# Substitutions in a nanobody designed against myotrophin

An arginine on a target loop offered a positive charge amid the helices and loops that formed this site. The target was myotrophin from Dinophyceae, possibly a single domain of it, and the binder was a nanobody.

Target sequence: MDKVAKQLDKGTDINVQDCMGETPLFWAVTGEAVDYLVREGAEIEHRNSLCGCSAFYKFASQGQHKTLKALARHLKKAGVLDKYVDEASSITQRSPLHAAAHNGFVHTVKELLSMGADKDMQDYLGKTALDLARNRGFEEVLRC

Starting nanobody: EVQLVESGGGLVQAGGSLRLSCVASGISIEGDVLAWYRQPPGNERDWVATIDDVGTSYADSVKGRFTVSRDNAKNTLYLQMNSLEPEDTATYYCWDFDALIWGQGTLVTVSS

This is the structural model for those sequences.
């Protein structure tokens, strides 16, 4: 059961923010939940209040490749996917690809590359996503 | 699942010390930018300290009293809090800027 769908059964505002500025979309754990929330008016470009990070970035950073794929479809339909594919955190300068590669989330890395993610972007220490994966020994990520 | 769990809070007298821990699971914290925040009763969360591969930084209100550190082998972030004051009373949260996740918080109460 998606925690988001459970919370919304009681008529909660689809864009209600928690204390960190995150909406129910940020807490989706299935592609179906993402599709439902977007159909019901979820703000797909909303950013949390701590780092200005999008749900797209969060899904990549947590290895949630199915929610990432679903959200990407909606962002592409809205004509804004390219804005998010390579959008780096203002804190670390890490792109979604960095975040996924850093933790060895192979399926998420594959999804991001299929969306045209720039594998040559550098984080605040000058490291690429592949550099981060190599330093952590994530061999399957390196083969992507 | 990706999870952070804080512990080590409690009741302490002014001038005392506590050490908070934040244990990560589902991800490695190595190489992440990590932070401690605190939420005083009835107020919003305030930044306390940040640690990354380069170094540490602190809010002015805690400089010289608090020390952030981490143990990558234990996948754990720490906050050593010394010379505690009543205004340090808050629920303390760890945050991972790379994974975008909070812990549940641990309450620190400093009595005068």
């Amino acid at each position: 059961m998606d925690k988001v769908a459970k919370q919304l059964d009681k008529g909660t505002d689809i864009n209600v923010q928690d204390c960190m500025g995150e909406t129910p979309l940020f807490w989706a754990v299935t592609g179906e939940a993402v599709d439902y929330l977007v159909r019901e008016g979820a703000e797909i470009e909303h950013r949390n209040s701590l780092c200005g990070c999008s749900a797209f970035y969060k899904f990549a950073s947590q290895g949630q490749h199915k929610t990432l794929k679903a959200l990407a479809r909606h962002l592409k339909k809205a004509g804004v996917l390219d804005k998010y594919v390579d959008e780096a955190s203002s804190i670390t300068q890490r792109s979604p690809l960095h975040a996924a590669a850093h933790n060895g989330f192979v399926h998420t890395v594959k999804e991001l590359l299929s969306m045209g993610a720039d594998k040559d972007m550098q984080d605040y220490l000058g490291k690429t996503a592949l550099d981060l994966a190599r330093n952590r020994g994530f061999e399957e990520v390196l083969r992507c | 699942e990706v999870q952070l769990v804080e512990s080590g809070g409690g009741l302490v007298q002014a001038g005392g010390s506590l050490r908070l821990s934040c244990v990560a699971s589902g991800i490695s914290i190595e190489g992440d930018v990590l932070a401690w925040y605190r939420q005083p009763p009835g107020n919003e969360r305030d930044w306390v300290a940040t640690i990354d591969d380069v170094g540490t930084s602190y809010a002015d209100s805690v400089k010289g009293r608090f020390t952030v550190s981490r143990d990558n082998a234990k996948n754990t972030l720490y906050l050593q809090m010394n010379s505690l004051e009543p205004e340090d009373t808050a629920t303390y949260y760890c945050w991972d800027f790379d994974a975008l996740i909070w812990g549940q918080g641990t309450l620190v109460t400093v009595s005068s």

All structures and outcomes were computed, not measured. Numbering runs sequentially along each chain and follows no antibody scheme. The arginine was the target's Arg94. Each mutant was made from, and compared with, the best design so far, called the incumbent.

## Asp32Glu/Phe97Leu

The binder's Asp32, in CDR1, hydrogen-bonded to the target's His102, while Phe97, in CDR3, rested against the target's Ile91. The mutant was predicted to come out about level with the incumbent, which stayed. Glu32 kept the bond and also packed against His102, but Leu97 found no lasting partner. A gain at one position may have offset a loss at the other.

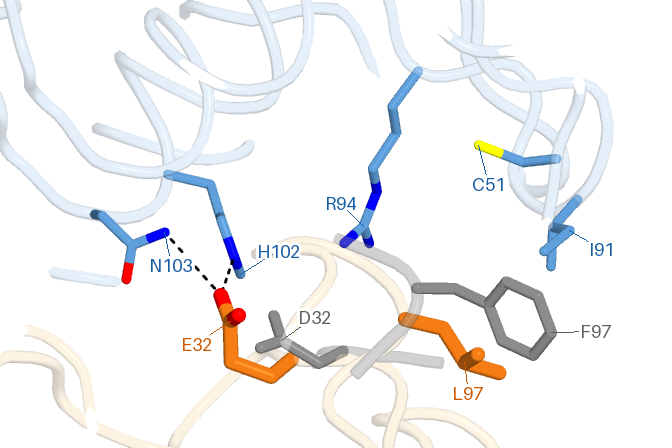
Asp32Glu/Phe97Leu near the target's Ile91 and His102, with old side chains gray, new ones orange and target residues blue. Here and below, any dashes link polar atoms that lie close in one sampled model; some don't hold up in repeat predictions, and the text doesn't count them.

## Gly31Asp/Asp53Gln/Leu100Met

Gly31 made a backbone hydrogen bond to the target's Arg94, and Asp53, in CDR2, only grazed Tyr124 and Leu125. Leu100 lay against the target's Cys53, Tyr57 and Lys58, its backbone bonded to Gln62. Predicted affinity climbed, and this mutant became the incumbent. Asp31 kept the backbone bond, Gln53 packed on Leu125, and Met100 added Cys51 to its partners. Neutral glutamine plausibly suited a leucine neighbour better than aspartate had, although no substitution could be credited alone.

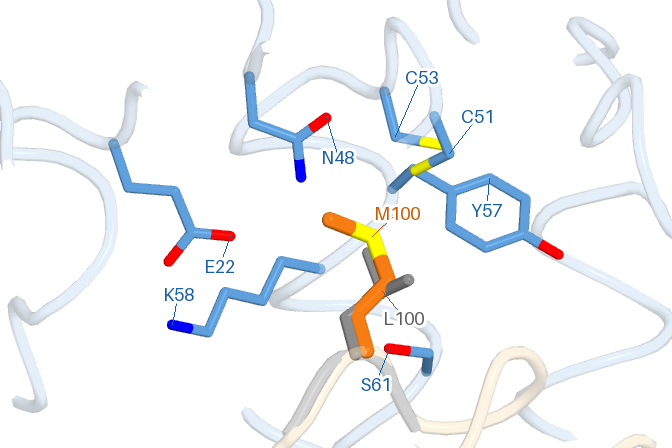
Leu100Met among the target's Cys51, Cys53, Tyr57 and Lys58.

## Asp31Glu/Val33Met/Gln53Lys

Asp31 bonded through its backbone to the target's Arg94, Val33 sat against Thr92 and Tyr124, and Gln53 touched Leu125. With the incumbent as reference, modelled affinity decreased. Glu31 gained a hydrogen bond to the target's Asn135 and Met33 reached Ile91, but Lys53 scarcely met Leu125. That lost packing, or crowding by methionine, may have outweighed the additions.

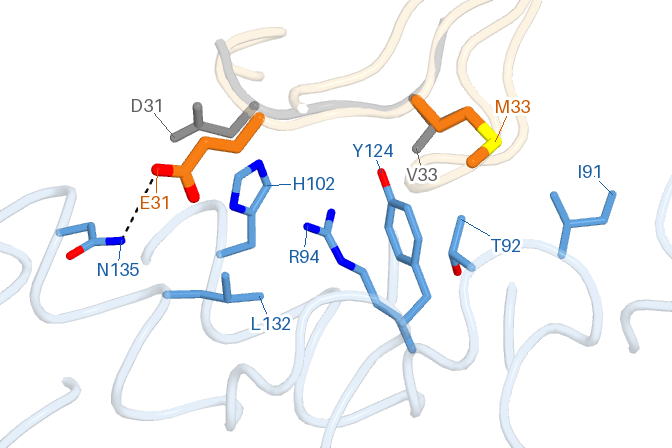
Asp31Glu and Val33Met with the target's Ile91, Thr92, Tyr124 and Asn135.

## Ile29Lys/Asp32Arg/Asp98Glu

Ile29 brushed the target's Arg136, and Asp32 formed a salt bridge with it while bonding to His102. Asp98 packed against the target's Arg94 and paired with its charge. The predicted consequence for complex formation was a large loss. The mutant could not be placed with confidence, so its contacts were unknown. Two new positive charges near target arginines could have been repulsive, and the longer acid at 98 may have fitted poorly.

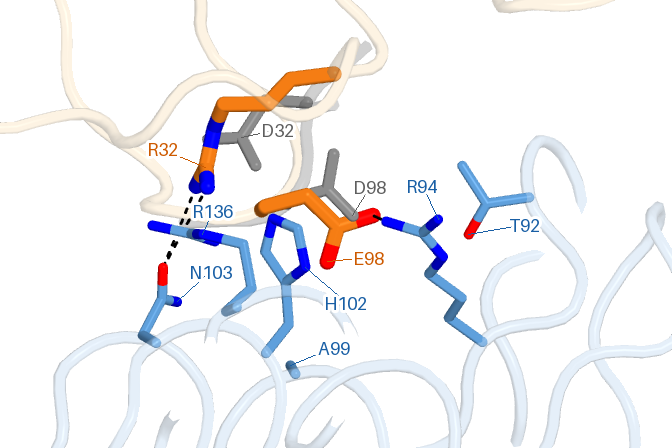
Asp98Glu and Asp32Arg near the target's Arg94, His102 and Arg136.

## Phe97Leu

The binder's Phe97, which leaned on the target's Ile91, was now changed alone. Computed binding was weaker than the incumbent's, and no reliable binding geometry emerged. Leucine is hydrophobic too, but probably lacked the ring's reach and broad face. The same substitution had been tolerated alongside Asp32Glu in the starting design, so its cost seemed to depend on context.

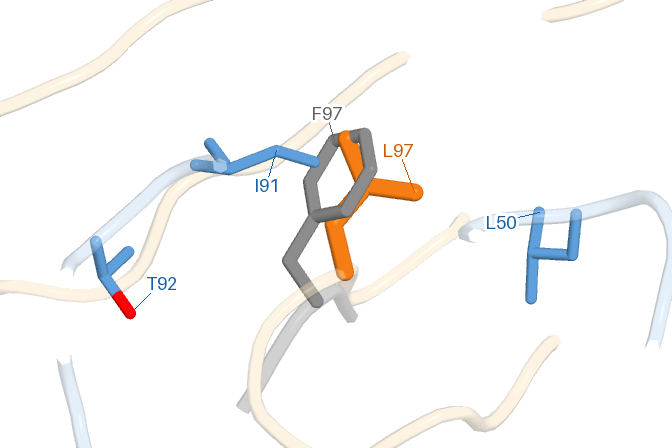
Phe97Leu beside the target's Leu50, Ile91 and Thr92.

## Val33Arg

The binder's Val33 nestled against the target's Thr92 and Tyr124. With arginine there, binding was expected to decrease relative to the incumbent. The model gave no trustworthy arrangement of the complex. A long, charged side chain was presumably hard to accommodate where a compact, nonpolar one had sat.

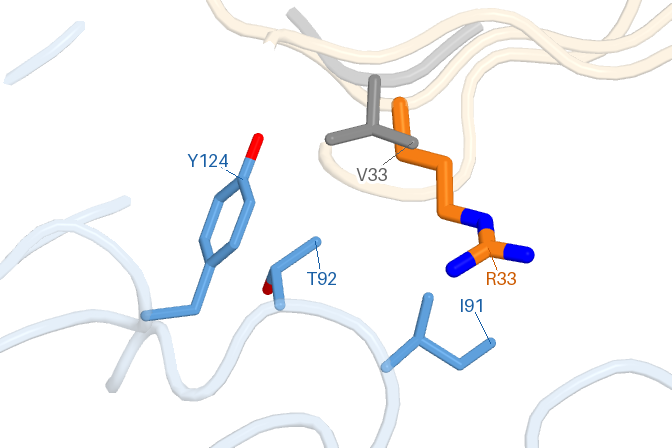
Val33Arg beside the target's Ile91, Thr92 and Tyr124.

## Val54Leu/Ala99His

Val54 lay at the fringe of the target's Tyr124 and Leu125, and Ala99 made backbone hydrogen bonds to Ser61 and Gln62. The mutant came out ahead in the prediction and replaced the incumbent. Leu54 packed on both Tyr124 and Leu125. His99 gave up the Ser61 bond but packed against and hydrogen-bonded to the target's Asn103, while the binder's Asp98 gained contacts with His102 and Asn103. Both larger side chains apparently reached underused surface, and either could have driven the gain.

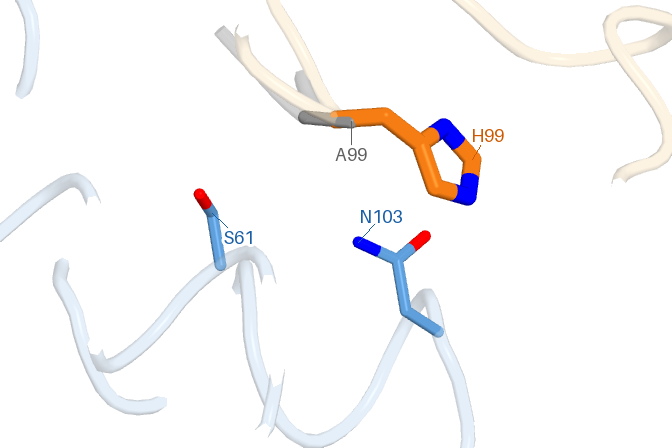
Ala99His with the target's Ser61 and Asn103.

## Val33Phe/Asp98Asn

Val33 touched the target's Thr92 and Tyr124. Asp98 held its salt bridge to Arg94, packed on His102 and made a backbone bond to Asn103. The binder's predicted affinity slipped. Phe33 retained only Thr92, and Asn98 hydrogen-bonded to His102 but could not form the salt bridge. Lost charge pairing and excess bulk at 33 were both plausible causes.

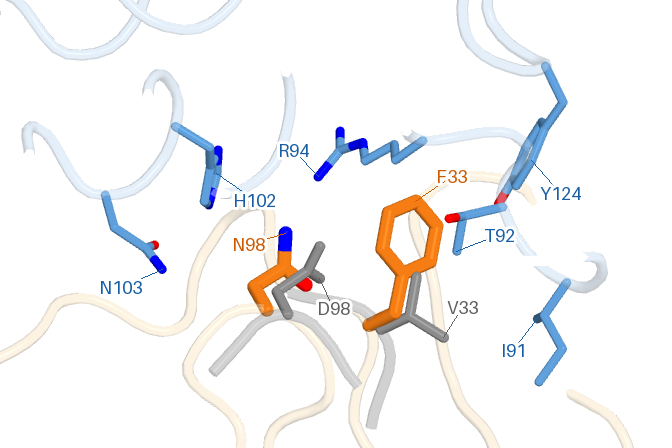
Asp98Asn and Val33Phe near the target's Thr92, Arg94, His102 and Tyr124.

## Leu54Pro/Asp98Ser

Leu54 covered the target's Tyr124 and Leu125, while Asp98 engaged Arg94, His102 and Asn103. Measured against the incumbent only in the model, affinity decreased. Pro54 made little contact, Ser98 kept just the backbone bond to Asn103, and the binder's Val33 and Gln53 lost contacts with Tyr124. Two parts of the interface had thinned at once, so the cost could not be apportioned.

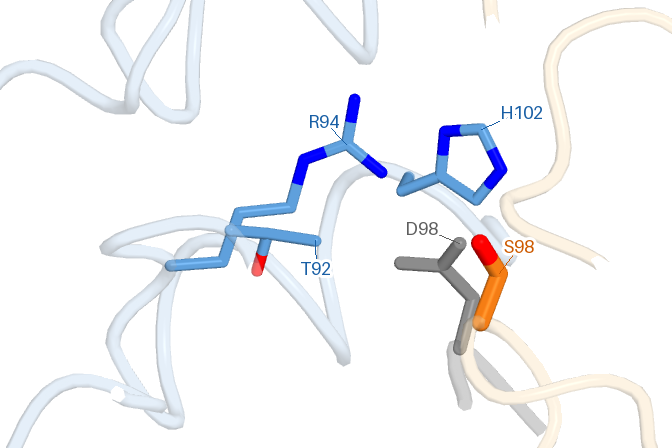
Asp98Ser near the target's Thr92, Arg94 and His102.

## Met100Leu

Met100 packed against the target's Cys53, Tyr57 and Lys58, with a backbone bond to Gln62. Restoring leucine made essentially no difference to predicted complex formation, and the incumbent kept methionine. Leu100 preserved those contacts and also touched Ser61. Either hydrophobic side chain seemed to serve, suggesting that the earlier gain from Gly31Asp/Asp53Gln/Leu100Met owed more to position 31 or 53.

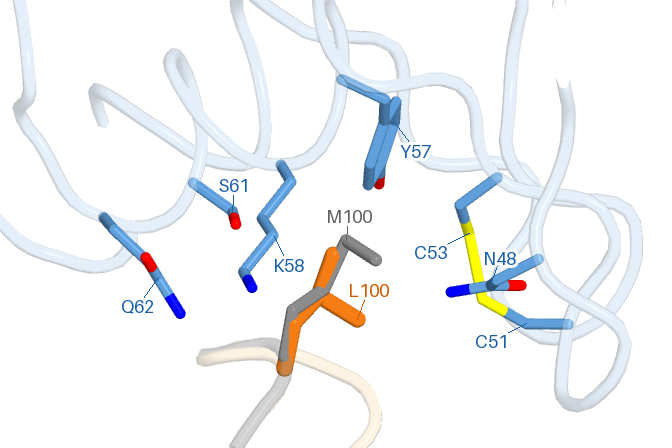
Met100Leu among the target's Cys53, Tyr57, Lys58 and Ser61.

## Asp32Ser/Ile101Val

Asp32 hydrogen-bonded to the target's His102, and Ile101 only skimmed Gln62. Computed binding was poorer than the incumbent's. Ser32 lost the bond, Val101 remained peripheral, and the binder's Asp98 let go of His102 and Asn103. Serine was probably too short to replace the carboxylate, although a contribution from Val101 could not be excluded.

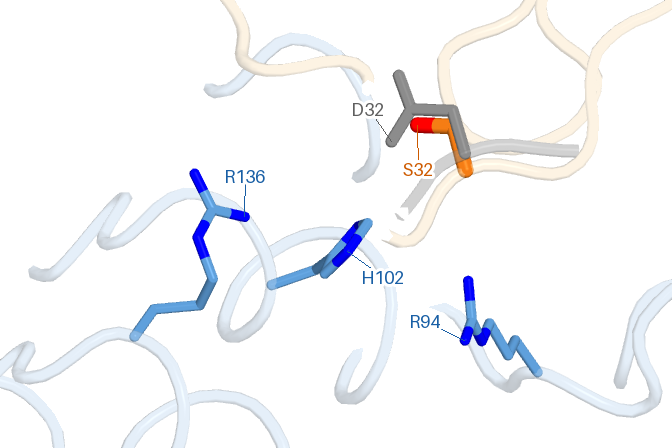
Asp32Ser near the target's Arg94, His102 and Arg136.

## Asp52Asn

The binder's Asp52, in CDR2, lay against the target's Tyr124. With asparagine in its place, binding was expected to increase, and the mutant became the incumbent. Asn52 packed on the same tyrosine, so the contacts did not explain the gain. A neutral amide may have been cheaper to shield from water than a carboxylate.

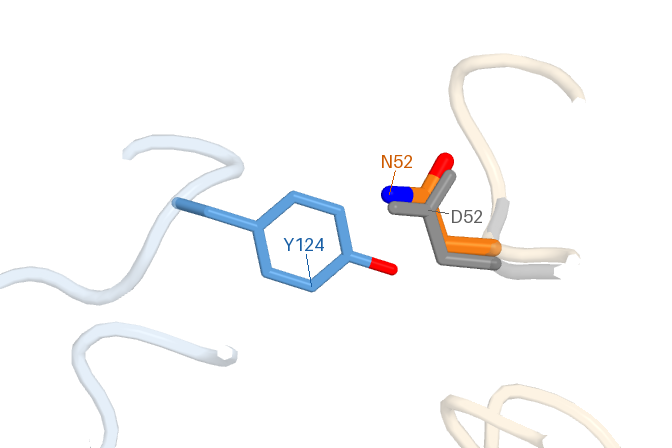
Asp52Asn beside the target's Tyr124.

## Ile29Val/Glu30Arg

Ile29 had no stable target partner, and Glu30 made a backbone hydrogen bond to the target's Arg136. The mutant was predicted to finish ahead and took over as incumbent. Val29 stayed out of contact and Arg30 merely grazed the target's Asn135, but the binder's Asp31 now packed on Arg136 and formed a salt bridge with it. The benefit was probably indirect, through a shift in CDR1.

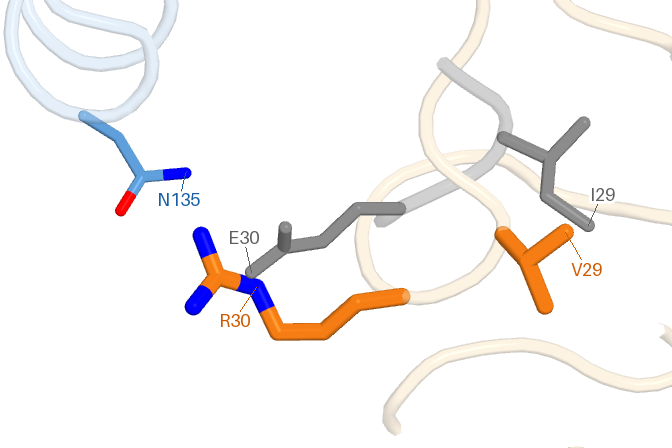
Glu30Arg and Ile29Val with the target's Asn135.

## Asp32Glu

The binder's Asp32, still bonded to the target's His102, was this time lengthened alone. Modelled affinity slipped. Glu32 kept the bond, packed on His102 and formed a salt bridge with Arg136, but the binder's Asp31 lost its own bridge to Arg136 and its hydrogen bond to Asn135. The longer acid seemed to compete with its neighbour, a pairing unavailable when Glu32 was first tried beside Gly31.

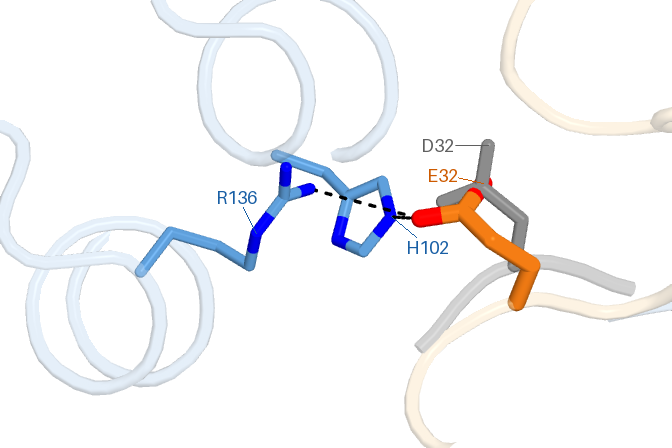
Asp32Glu with the target's His102 and Arg136.

## Met100Asp

Met100 lay against the target's Cys53, Tyr57, Lys58 and Ser61. Relative to the incumbent, predicted affinity fell sharply. Asp100 formed a salt bridge with Lys58 and a hydrogen bond to Gln62, yet abandoned Cys53, Tyr57 and Ser61. The new charge pair apparently could not repay the loss of hydrophobic packing.

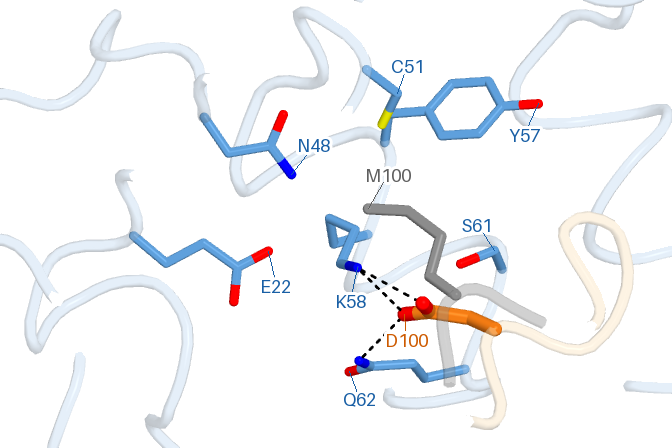
Met100Asp among the target's Tyr57, Lys58, Ser61 and Gln62.

## Asp98Gly

Asp98 packed on the target's Arg94 and His102, made a salt bridge with Arg94 and bonded through its backbone to Asn103. The computed effect on complex formation was a large loss. Gly98 retained only the backbone bond. This single substitution showed the importance of the aspartate, probably for both charge and packing, although glycine may also have loosened CDR3.

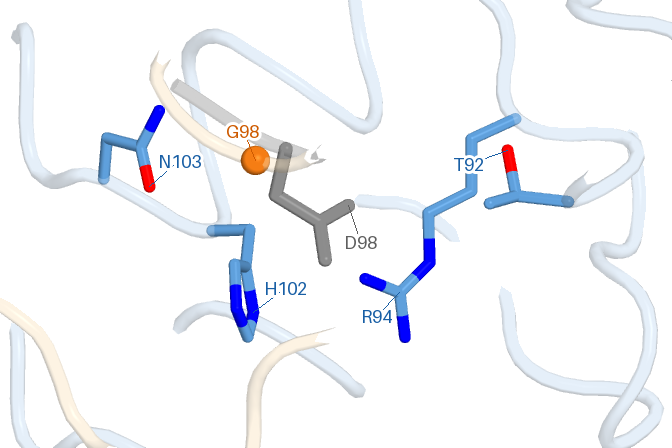
Asp98Gly near the target's Arg94, His102 and Asn103.

## Arg30Tyr/Met100Lys

Arg30 hardly touched the target's Asn135, whereas Met100 contacted Cys53, Tyr57, Lys58 and Ser61. Predicted binding was far weaker than the incumbent's. Tyr30 found no steady partner, Lys100 packed only on Tyr57 and Gln62, and the binder's Asp31 lost its bond to Asn135. A positive charge near the target's Lys58 was a likely liability, though Tyr30 may have shared the cost.

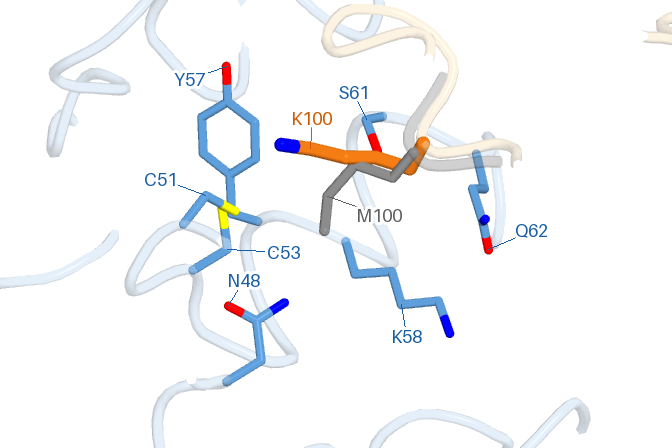
Met100Lys among the target's Cys53, Tyr57, Lys58 and Gln62.

## The resulting design

The best design carried Ile29Val/Glu30Arg/Gly31Asp/Asp52Asn/Asp53Gln/Val54Leu/Ala99His/Leu100Met. It was predicted to bind far better than the start, with a confidently modelled interface.

Final nanobody: EVQLVESGGGLVQAGGSLRLSCVASGISVRDDVLAWYRQPPGNERDWVATINQLGTSYADSVKGRFTVSRDNAKNTLYLQMNSLEPEDTATYYCWDFDHMIWGQGTLVTVSS

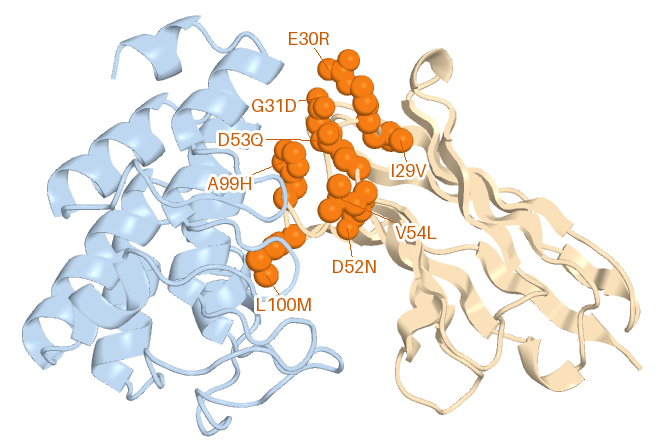
The whole final complex, with the target pale blue, the binder pale orange and side chains that differ from the start as orange spheres.

## What this target wants from a binder

The predictions favored aspartates at binder positions 98, 32 and 31, facing the target's Arg94, His102 and Arg136 respectively. They favored methionine or leucine at 100 against the target's Cys53, Tyr57 and Lys58, phenylalanine at 97 against Ile91, and compact valine at 33 against Thr92 and Tyr124.

Around the target's Tyr124 and Leu125, the preferred binder residues were neutral: Asn52, Gln53 and Leu54. The binder's His99 suited the target's Asn103. Of these four, only Asn52 was tested alone. The binder's Tyr37, Trp95 and Trp102 packed on the target's Leu50 but were never varied.

The predictions argued against charge at 100, bulk at 33, replacing Asp98, and lengthening Asp32 beside Asp31. A new salt bridge was not favored when it displaced hydrophobic packing or a neighbour's bonds.